This site poses a mixed chemical problem: aromatic and aliphatic side chains that would gain from being covered lie close to arginines, acids and exposed backbone that need water or polar partners. The target is a GGDEF domain-containing protein from the Parcubacteria group, possibly just one domain of it, and the binder is a 66-residue helical minibinder.

Target sequence: MWHWFFDLFCLGLLFSFMVDQLTFLWVRRVYYLVYRLMIWSKGYVIFIDIDNFKKFNDEYGYETGDKVLRRVGVILLTETRLRAFRWGGEELCILLPWSSKEKAAQLAERMRRRVQEAGIGELKVTVSCGVAKYEEDARRLLQVIKNNGKNQVLLSE

Starting binder: PGYTEEEVDALFEEAARRLEEDADEIEADDDLSFEEGQRAFQAAMGRIFLIYFTALAREAERRARQ

The two are predicted to dock like this:
Amino acid sequence: MWHWFFDLFCLGLLFSFMVDQLTFLWVRRVYYLVYRLMIWSKGYVIFIDIDNFKKFNDEYGYETGDKVLRRVGVILLTETRLRAFRWGGEELCILLPWSSKEKAAQLAERMRRRVQEAGIGELKVTVSCGVAKYEEDARRLLQVIKNNGKNQVLLSE
Amino acid sequence: PGYTEEEVDALFEEAARRLEEDADEIEADDDLSFEEGQRAFQAAMGRIFLIYFTALAREAERRARQ
Repeated sequence: MWHWFFDLFCLGLLFSFMVDQLTFLWVRRVYYLVYRLMIWSKGYVIFIDIDNFKKFNDEYGYETGDKVLRRVGVILLTETRLRAFRWGGEELCILLPWSSKEKAAQLAERMRRRVQEAGIGELKVTVSCGVAKYEEDARRLLQVIKNNGKNQVLLSE
Repeated sequence: PGYTEEEVDALFEEAARRLEEDADEIEADDDLSFEEGQRAFQAAMGRIFLIYFTALAREAERRARQ
């Protein structure tokens, strides 16, 4: 009896360090552990940025921004079966070991569409997604999207 | 019978529906403070993670017996 209570307590503590408490996405440190292993698997990474997130916070307040993050997080978790990460404040990502570019692109587009369709009250929220084999390339694609209209998915060649 | 990949998929689909329903209810409830909504969300995520890890543990046990 006492041993399984202790084990549950320790697992709960570890879990609390591994997930973001707002969104329940995995934290950045967990992302890097998995990413280092994934490089050997010929997979893909999807980097996701919430479009105009600073503007939402400035105009509607941080509680509204947190509600936006929470809803986007729900969509990512349901689409990836809990395989999504919060990399930064508004930067989210997905690691897809042993995935094709086509499957990664289809998932990214499905998530983008779901976020656009979900909205949050009267707010029109969109995300932009960069899809690549490596983090640096996926994040570079997000900068390209930011300068070219947002609310889209770009893939590296 | 044991858990198949299809049964695990069905568990995740049901859990996803429940999570989305709970998120919708939290967002629709004008009487909840942000903190109350966040506690409700955390409870919902606890249930989803429990289902997910339970299903994965059973799949791992099934594969180890092969």

All structures here, and all verdicts on whether binding rises, falls or holds, come from computation rather than measurement. Each mutant is compared with the parent sequence, meaning the best design up to that point.

## Mutant 1: E20V

E20V, in the binder's first helix, is predicted to be severely damaging. The glutamate rests against target T78, hydrogen-bonds to it and forms a salt bridge with target R114. Valine can make neither polar interaction, but the mutant has no reliably modelled binding mode, so the cause remains uncertain.

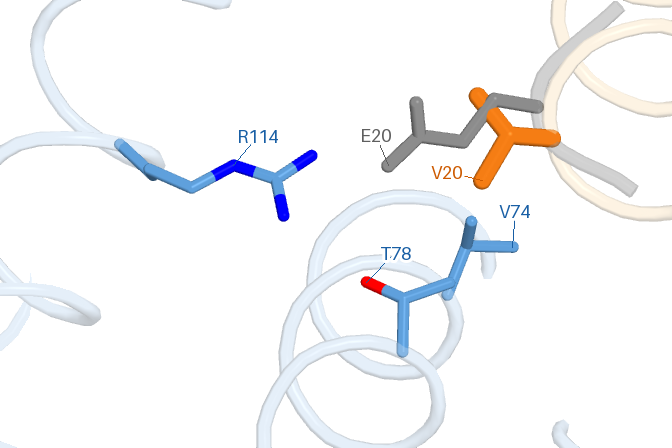
E20V overlaid on the parent's pose near V74, T78 and R114, with the old side chain gray, the new one orange and target residues blue. Here and below, any dashes link polar atoms that lie close in one sampled model; the description keeps to bonds found in a majority of the models.

## Mutant 2: E20Y

E20Y scores far below the parent sequence. Tyrosine has a hydroxyl that could hydrogen-bond, but it sits on a bulky, uncharged ring that may fit poorly between target T78 and R114. Again, the complex is too uncertain to read new contacts from.

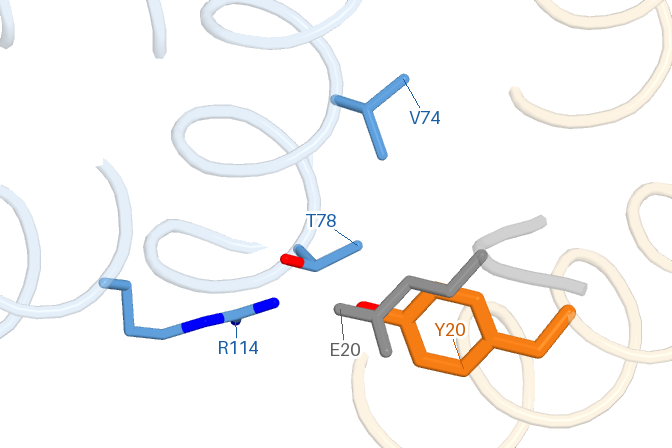
E20Y overlaid on the parent's pose, with target V74, T78 and R114.

## Mutant 3: F49Y

F49Y, in the second helix, is predicted to be advantageous. The phenylalanine lies against a hydrophobic patch made of target F15, F24, W26 and L82. Tyrosine keeps these contacts and adds a hydrogen bond to the backbone of F24. Satisfying a backbone group without giving up ring packing may help in this setting. The mutant becomes the parent sequence.

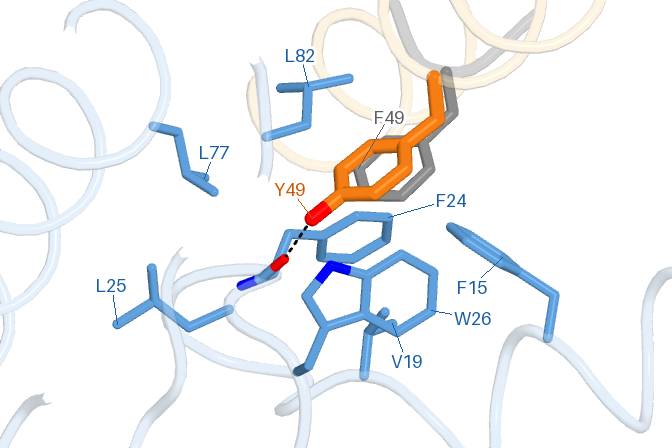
F49Y among target F15, V19, F24, L25, W26, L77 and L82.

## Mutant 4: A23L and F53Y

Together, A23L and F53Y are superior by the score. In the first helix, A23 only grazes target V74, whereas leucine lies against V74, R70 and R71. Arginine's aliphatic stem can be a good partner for a nonpolar side chain. In the second helix, Y53 meets target W26 just as F53 does.

Elsewhere, binder D9 and E20 lose their packing with target R81 and T78, respectively, but keep their polar interactions. The leucine makes the more visible difference, though neither substitution is tested alone. Both are carried forward in the new parent sequence.

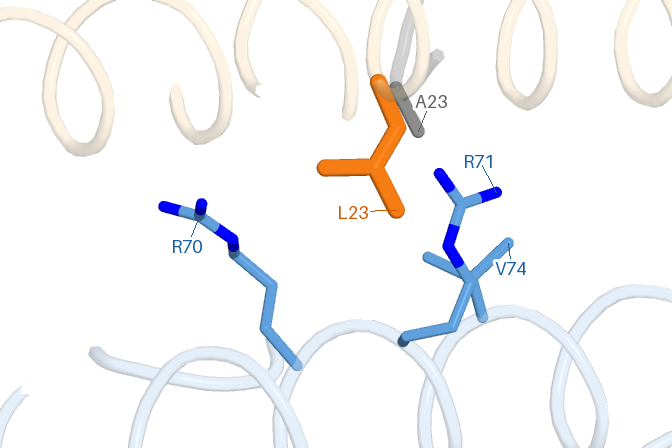
A23L beside target R70, R71 and V74.

## Mutant 5: F12A

F12A is predicted to be very harmful. In the parent, this first-helix ring spans target T78, R81 and L82, while alanine reaches only R81. Binder Y52 also loses its packing against R81, and the return of E20's packing with T78 does not compensate. The ring probably fills this space and supports its neighbour on the other helix.

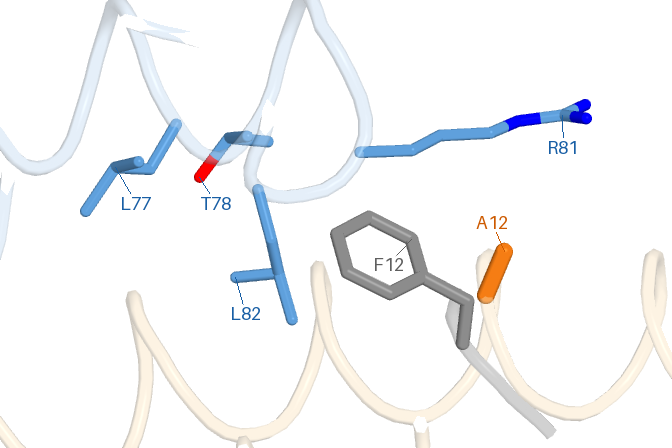
F12A with target L77, T78, R81 and L82.

## Mutant 6: E13D and F41Y

The combination of E13D and F41Y is predicted to be tolerated, with no clear gain. The shorter acid at position 13 keeps its salt bridge to target R81. In the second helix, Y41 retains the ring's contacts with target T23, R70 and V74 and adds a hydrogen bond to the T23 backbone, while binder E20 regains packing with T78.

An added hydrogen bond need not pay off, perhaps because its partners must give up water to form it. The parent sequence stays.

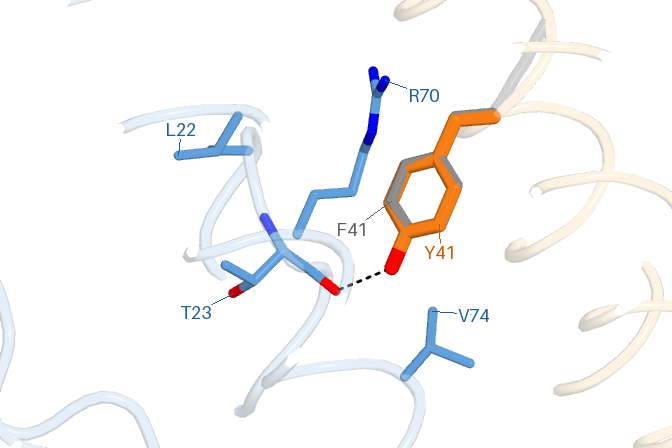
F41Y with target L22, T23, R70 and V74.

## Mutant 7: D9E

D9E scores about level with the parent sequence and is not kept. Either acid at this first-helix position forms a salt bridge with target R81, whose flexible side chain can presumably adjust to the extra methylene. Binder Y53 picks up a contact with target L82, to no evident benefit.

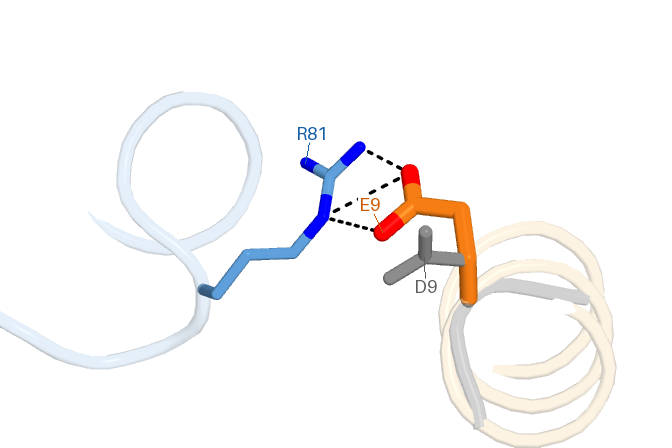
D9E beside target R81.

## Mutant 8: Y49F and Y52A

With Y49F and Y52A, the design is far inferior by the score. F49 keeps the hydrophobic contacts but loses the hydrogen bond to the target F24 backbone. Y52, further along the second helix, covers target loop residues R81, L82 and R83 and hydrogen-bonds to R83, whereas alanine merely brushes L82. Stripping that cover looks like the bigger loss, although this pair alone cannot apportion the blame.

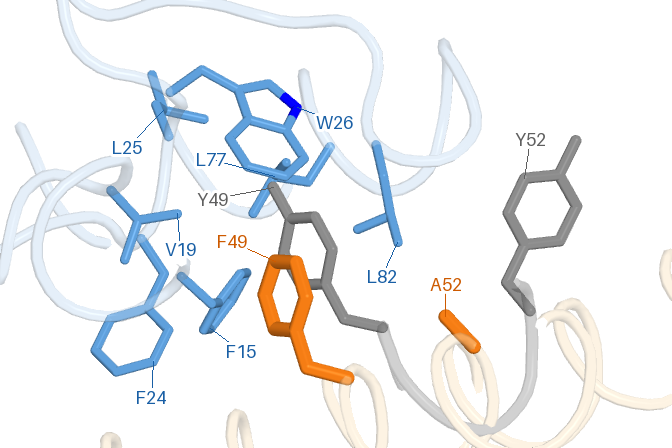
The Y49F and Y52A mutant, with target F15, V19, F24, L25, W26, L77 and L82.

## Mutant 9: E27D

E27D is predicted to be harmless, but no better. In the first helix, E27 forms a salt bridge with target R71, and aspartate pairs with both R70 and R71. Exposed ion pairs compete with water, which may be why the added partner brings little. The parent keeps its glutamate.

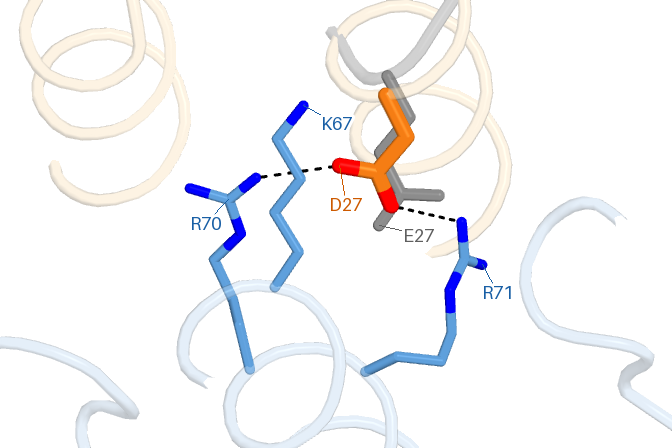
E27D near target K67, R70 and R71.

## Mutant 10: M45E and L56M

M45E with L56M scores far below the parent sequence. Both positions are in the second helix, where M45 lies against target F24 and L56 only skims target R83. The mutant cannot be placed on the target with confidence. Putting a carboxylate against a nonpolar face is the likelier problem, since L56M is a conservative change at the margin, but that is an inference.

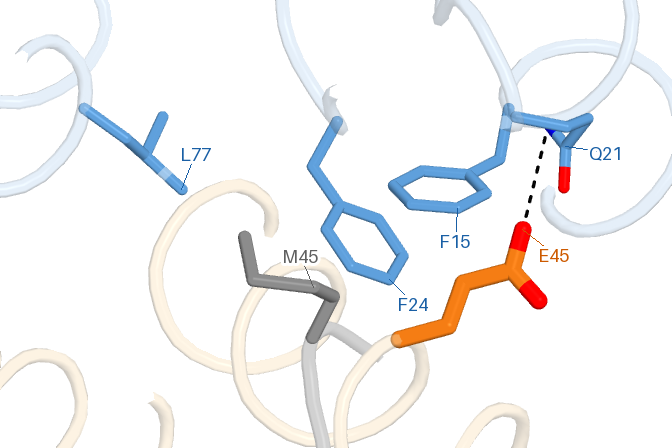
M45E with target F15, Q21, F24 and L77.

## Mutant 11: E20W and I26D

E20W and I26D together are predicted to be severely damaging. Tryptophan replaces the acid that engages target T78 and R114, and aspartate replaces a first-helix isoleucine that has only glancing contact with target R70. No dependable pose emerges. The indole may be too bulky, as suspected for tyrosine here, or the aspartate may destabilize the helix.

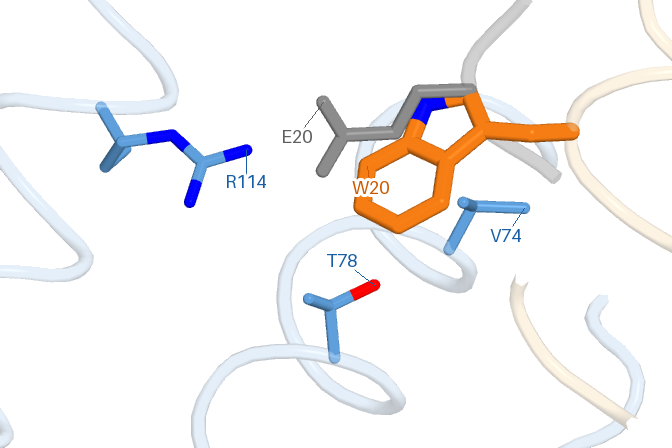
E20W with target V74, T78 and R114.

## Mutant 12: F34N and Q42Y

Combining F34N and Q42Y, both in the second helix, gives a design that is much inferior by the score. F34 lies across target E63, D66 and K67, while asparagine holds no consistent contact. Y42 keeps the glutamine's contact with target F24 and its hydrogen bond to the Q21 backbone, and adds another to the L22 backbone.

Meanwhile, binder Q38 loses its own backbone hydrogen bonds to Q21 and L22 and its packing with L22. New contacts from binder M45 and Y49 to target L77 do not rescue the design. Losing the F34 ring, displacing Q38, or both could be responsible.

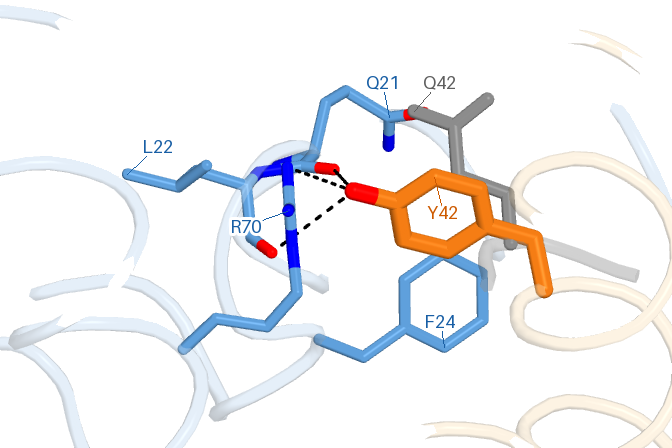
Q42Y with target Q21, L22, F24 and R70.

## Mutant 13: F12Q

F12Q is predicted to be highly harmful. Glutamine makes only faint contact with target R81 and R83, in place of the ring's packing against T78, R81 and L82, and binder Y52 loses its packing with R83. Binder E20 gains packing with T78 and E27 a salt bridge with R70, without making up the difference. Together with alanine, this suggests that position 12 needs nonpolar bulk.

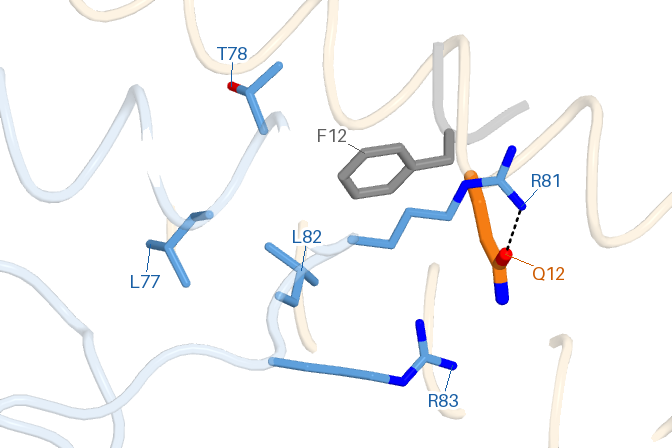
F12Q with target L77, T78, R81, L82 and R83.

## Mutant 14: E20I

E20I is predicted to be tolerated, scoring about the same as the parent sequence, and is not adopted. Isoleucine gives up the hydrogen bond to target T78 and the salt bridge to R114, and only lightly touches R71, V74 and R114. Those polar interactions therefore appear dispensable in this parent.

The contacts do not explain why isoleucine passes when the similar valine fares so badly. Valine was tested in the starting binder, however, and the substitutions adopted since may make the interface more forgiving.

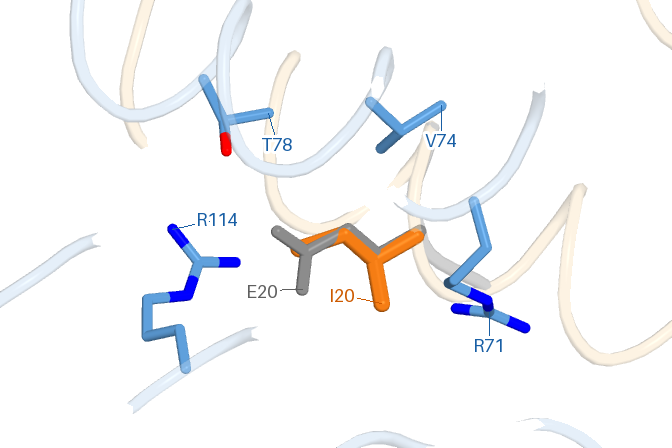
E20I with target R71, V74, T78 and R114.

## Mutant 15: M45D and Y52W

M45D plus Y52W scores far below the parent sequence. Aspartate removes methionine's nonpolar contact with target F24, and tryptophan puts a larger ring where tyrosine covers the R81 to R83 loop and hydrogen-bonds to R83. The resulting complex is too uncertain to interpret. Both mutants with an acid at position 45 do badly, which casts suspicion on the charge, though each carries another substitution.

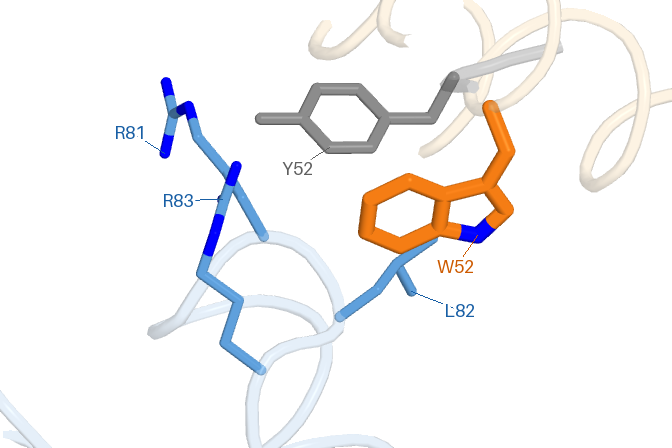
Y52W overlaid on the parent's pose, with target R81, L82 and R83.

## Mutant 16: Y49F

On its own, Y49F is predicted to be harmless, leaving the score about unchanged. The ring still meets target F15, F24, W26 and L82, and only the hydrogen bond to the F24 backbone disappears. The hydroxyl that helps in the starting binder thus seems to matter little here, for reasons the contacts do not reveal. This also points to Y52A as the main liability in mutant 8. The parent retains Y49.

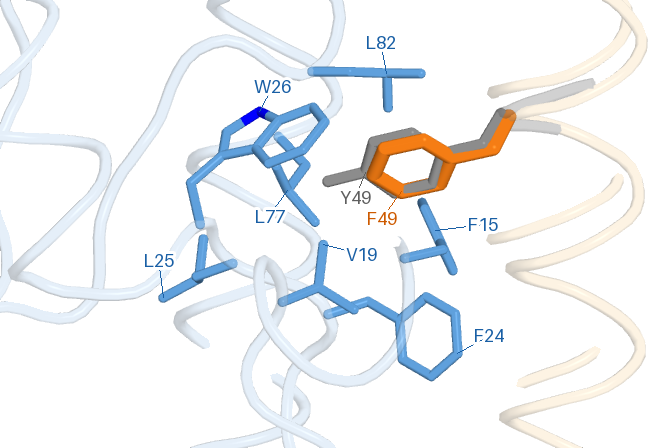
Y49F among target F15, V19, F24, L25, W26, L77 and L82.

## Mutant 17: A16V

A16V is predicted to be damaging, though less drastically than the other losses. Both residues contact target T78 from the first helix, but with valine, binder L23 loses its contact with target V74. Binder E27 gains a salt bridge to R70 and Y53 a contact with L82, without offsetting the drop. The branched side chain may nudge the helix out of its close fit.

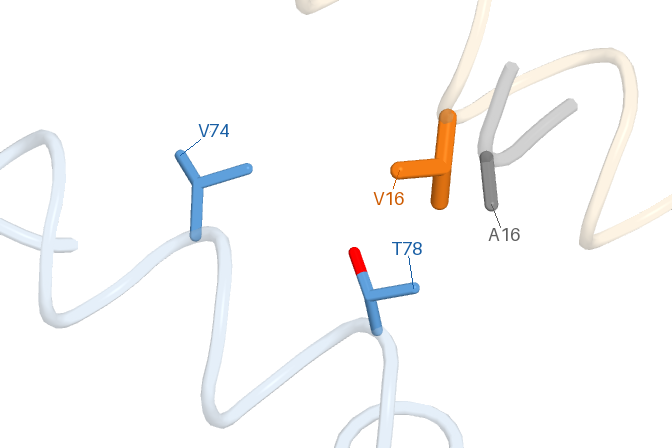
A16V beside target V74 and T78.

## What the target wants

The best design overall is mutant 4, which carries A23L, F49Y and F53Y. It scores far above the starting binder, and its interface is predicted with confidence.

Final binder: PGYTEEEVDALFEEAARRLEEDLDEIEADDDLSFEEGQRAFQAAMGRIYLIYYTALAREAERRARQ

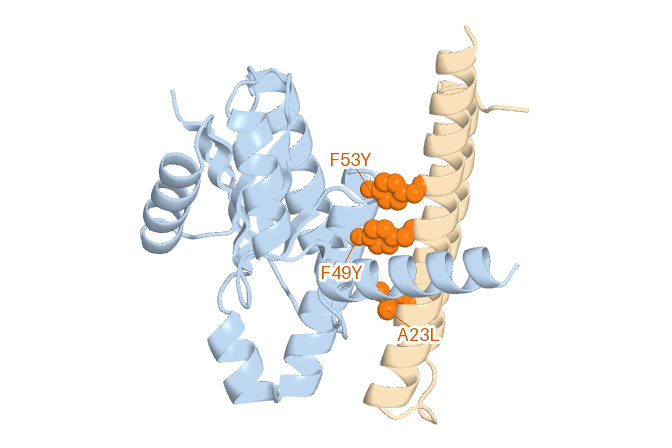
The final complex, with the target pale blue, the binder pale orange and side chains that differ from the start as orange spheres.

The predictions favor an interface built on aromatic packing: binder F12 and Y52 against the target's R81 and L82 region, and tyrosine or phenylalanine at binder position 49 against target F15, F24 and W26. They favor a small residue at position 16, facing target T78. With less certainty, because the evidence comes from paired substitutions, they favor leucine at 23, a nonpolar residue at 45, aromatics at 41 and 53, and keeping F34 along with Q38 and Q42, which bond to the target's loop backbone.

The binder's acids at 9, 13 and 27 pair with target arginines, and either aspartate or glutamate appears to serve. Position 20 accepts glutamate or, in the improved binder, isoleucine. The predictions argue against aromatics at 20, and against valine there in the starting binder. They also disfavor shrinking the rings at 12 or 52, making 12 polar, enlarging 16 to valine and, probably, placing an acid at 45.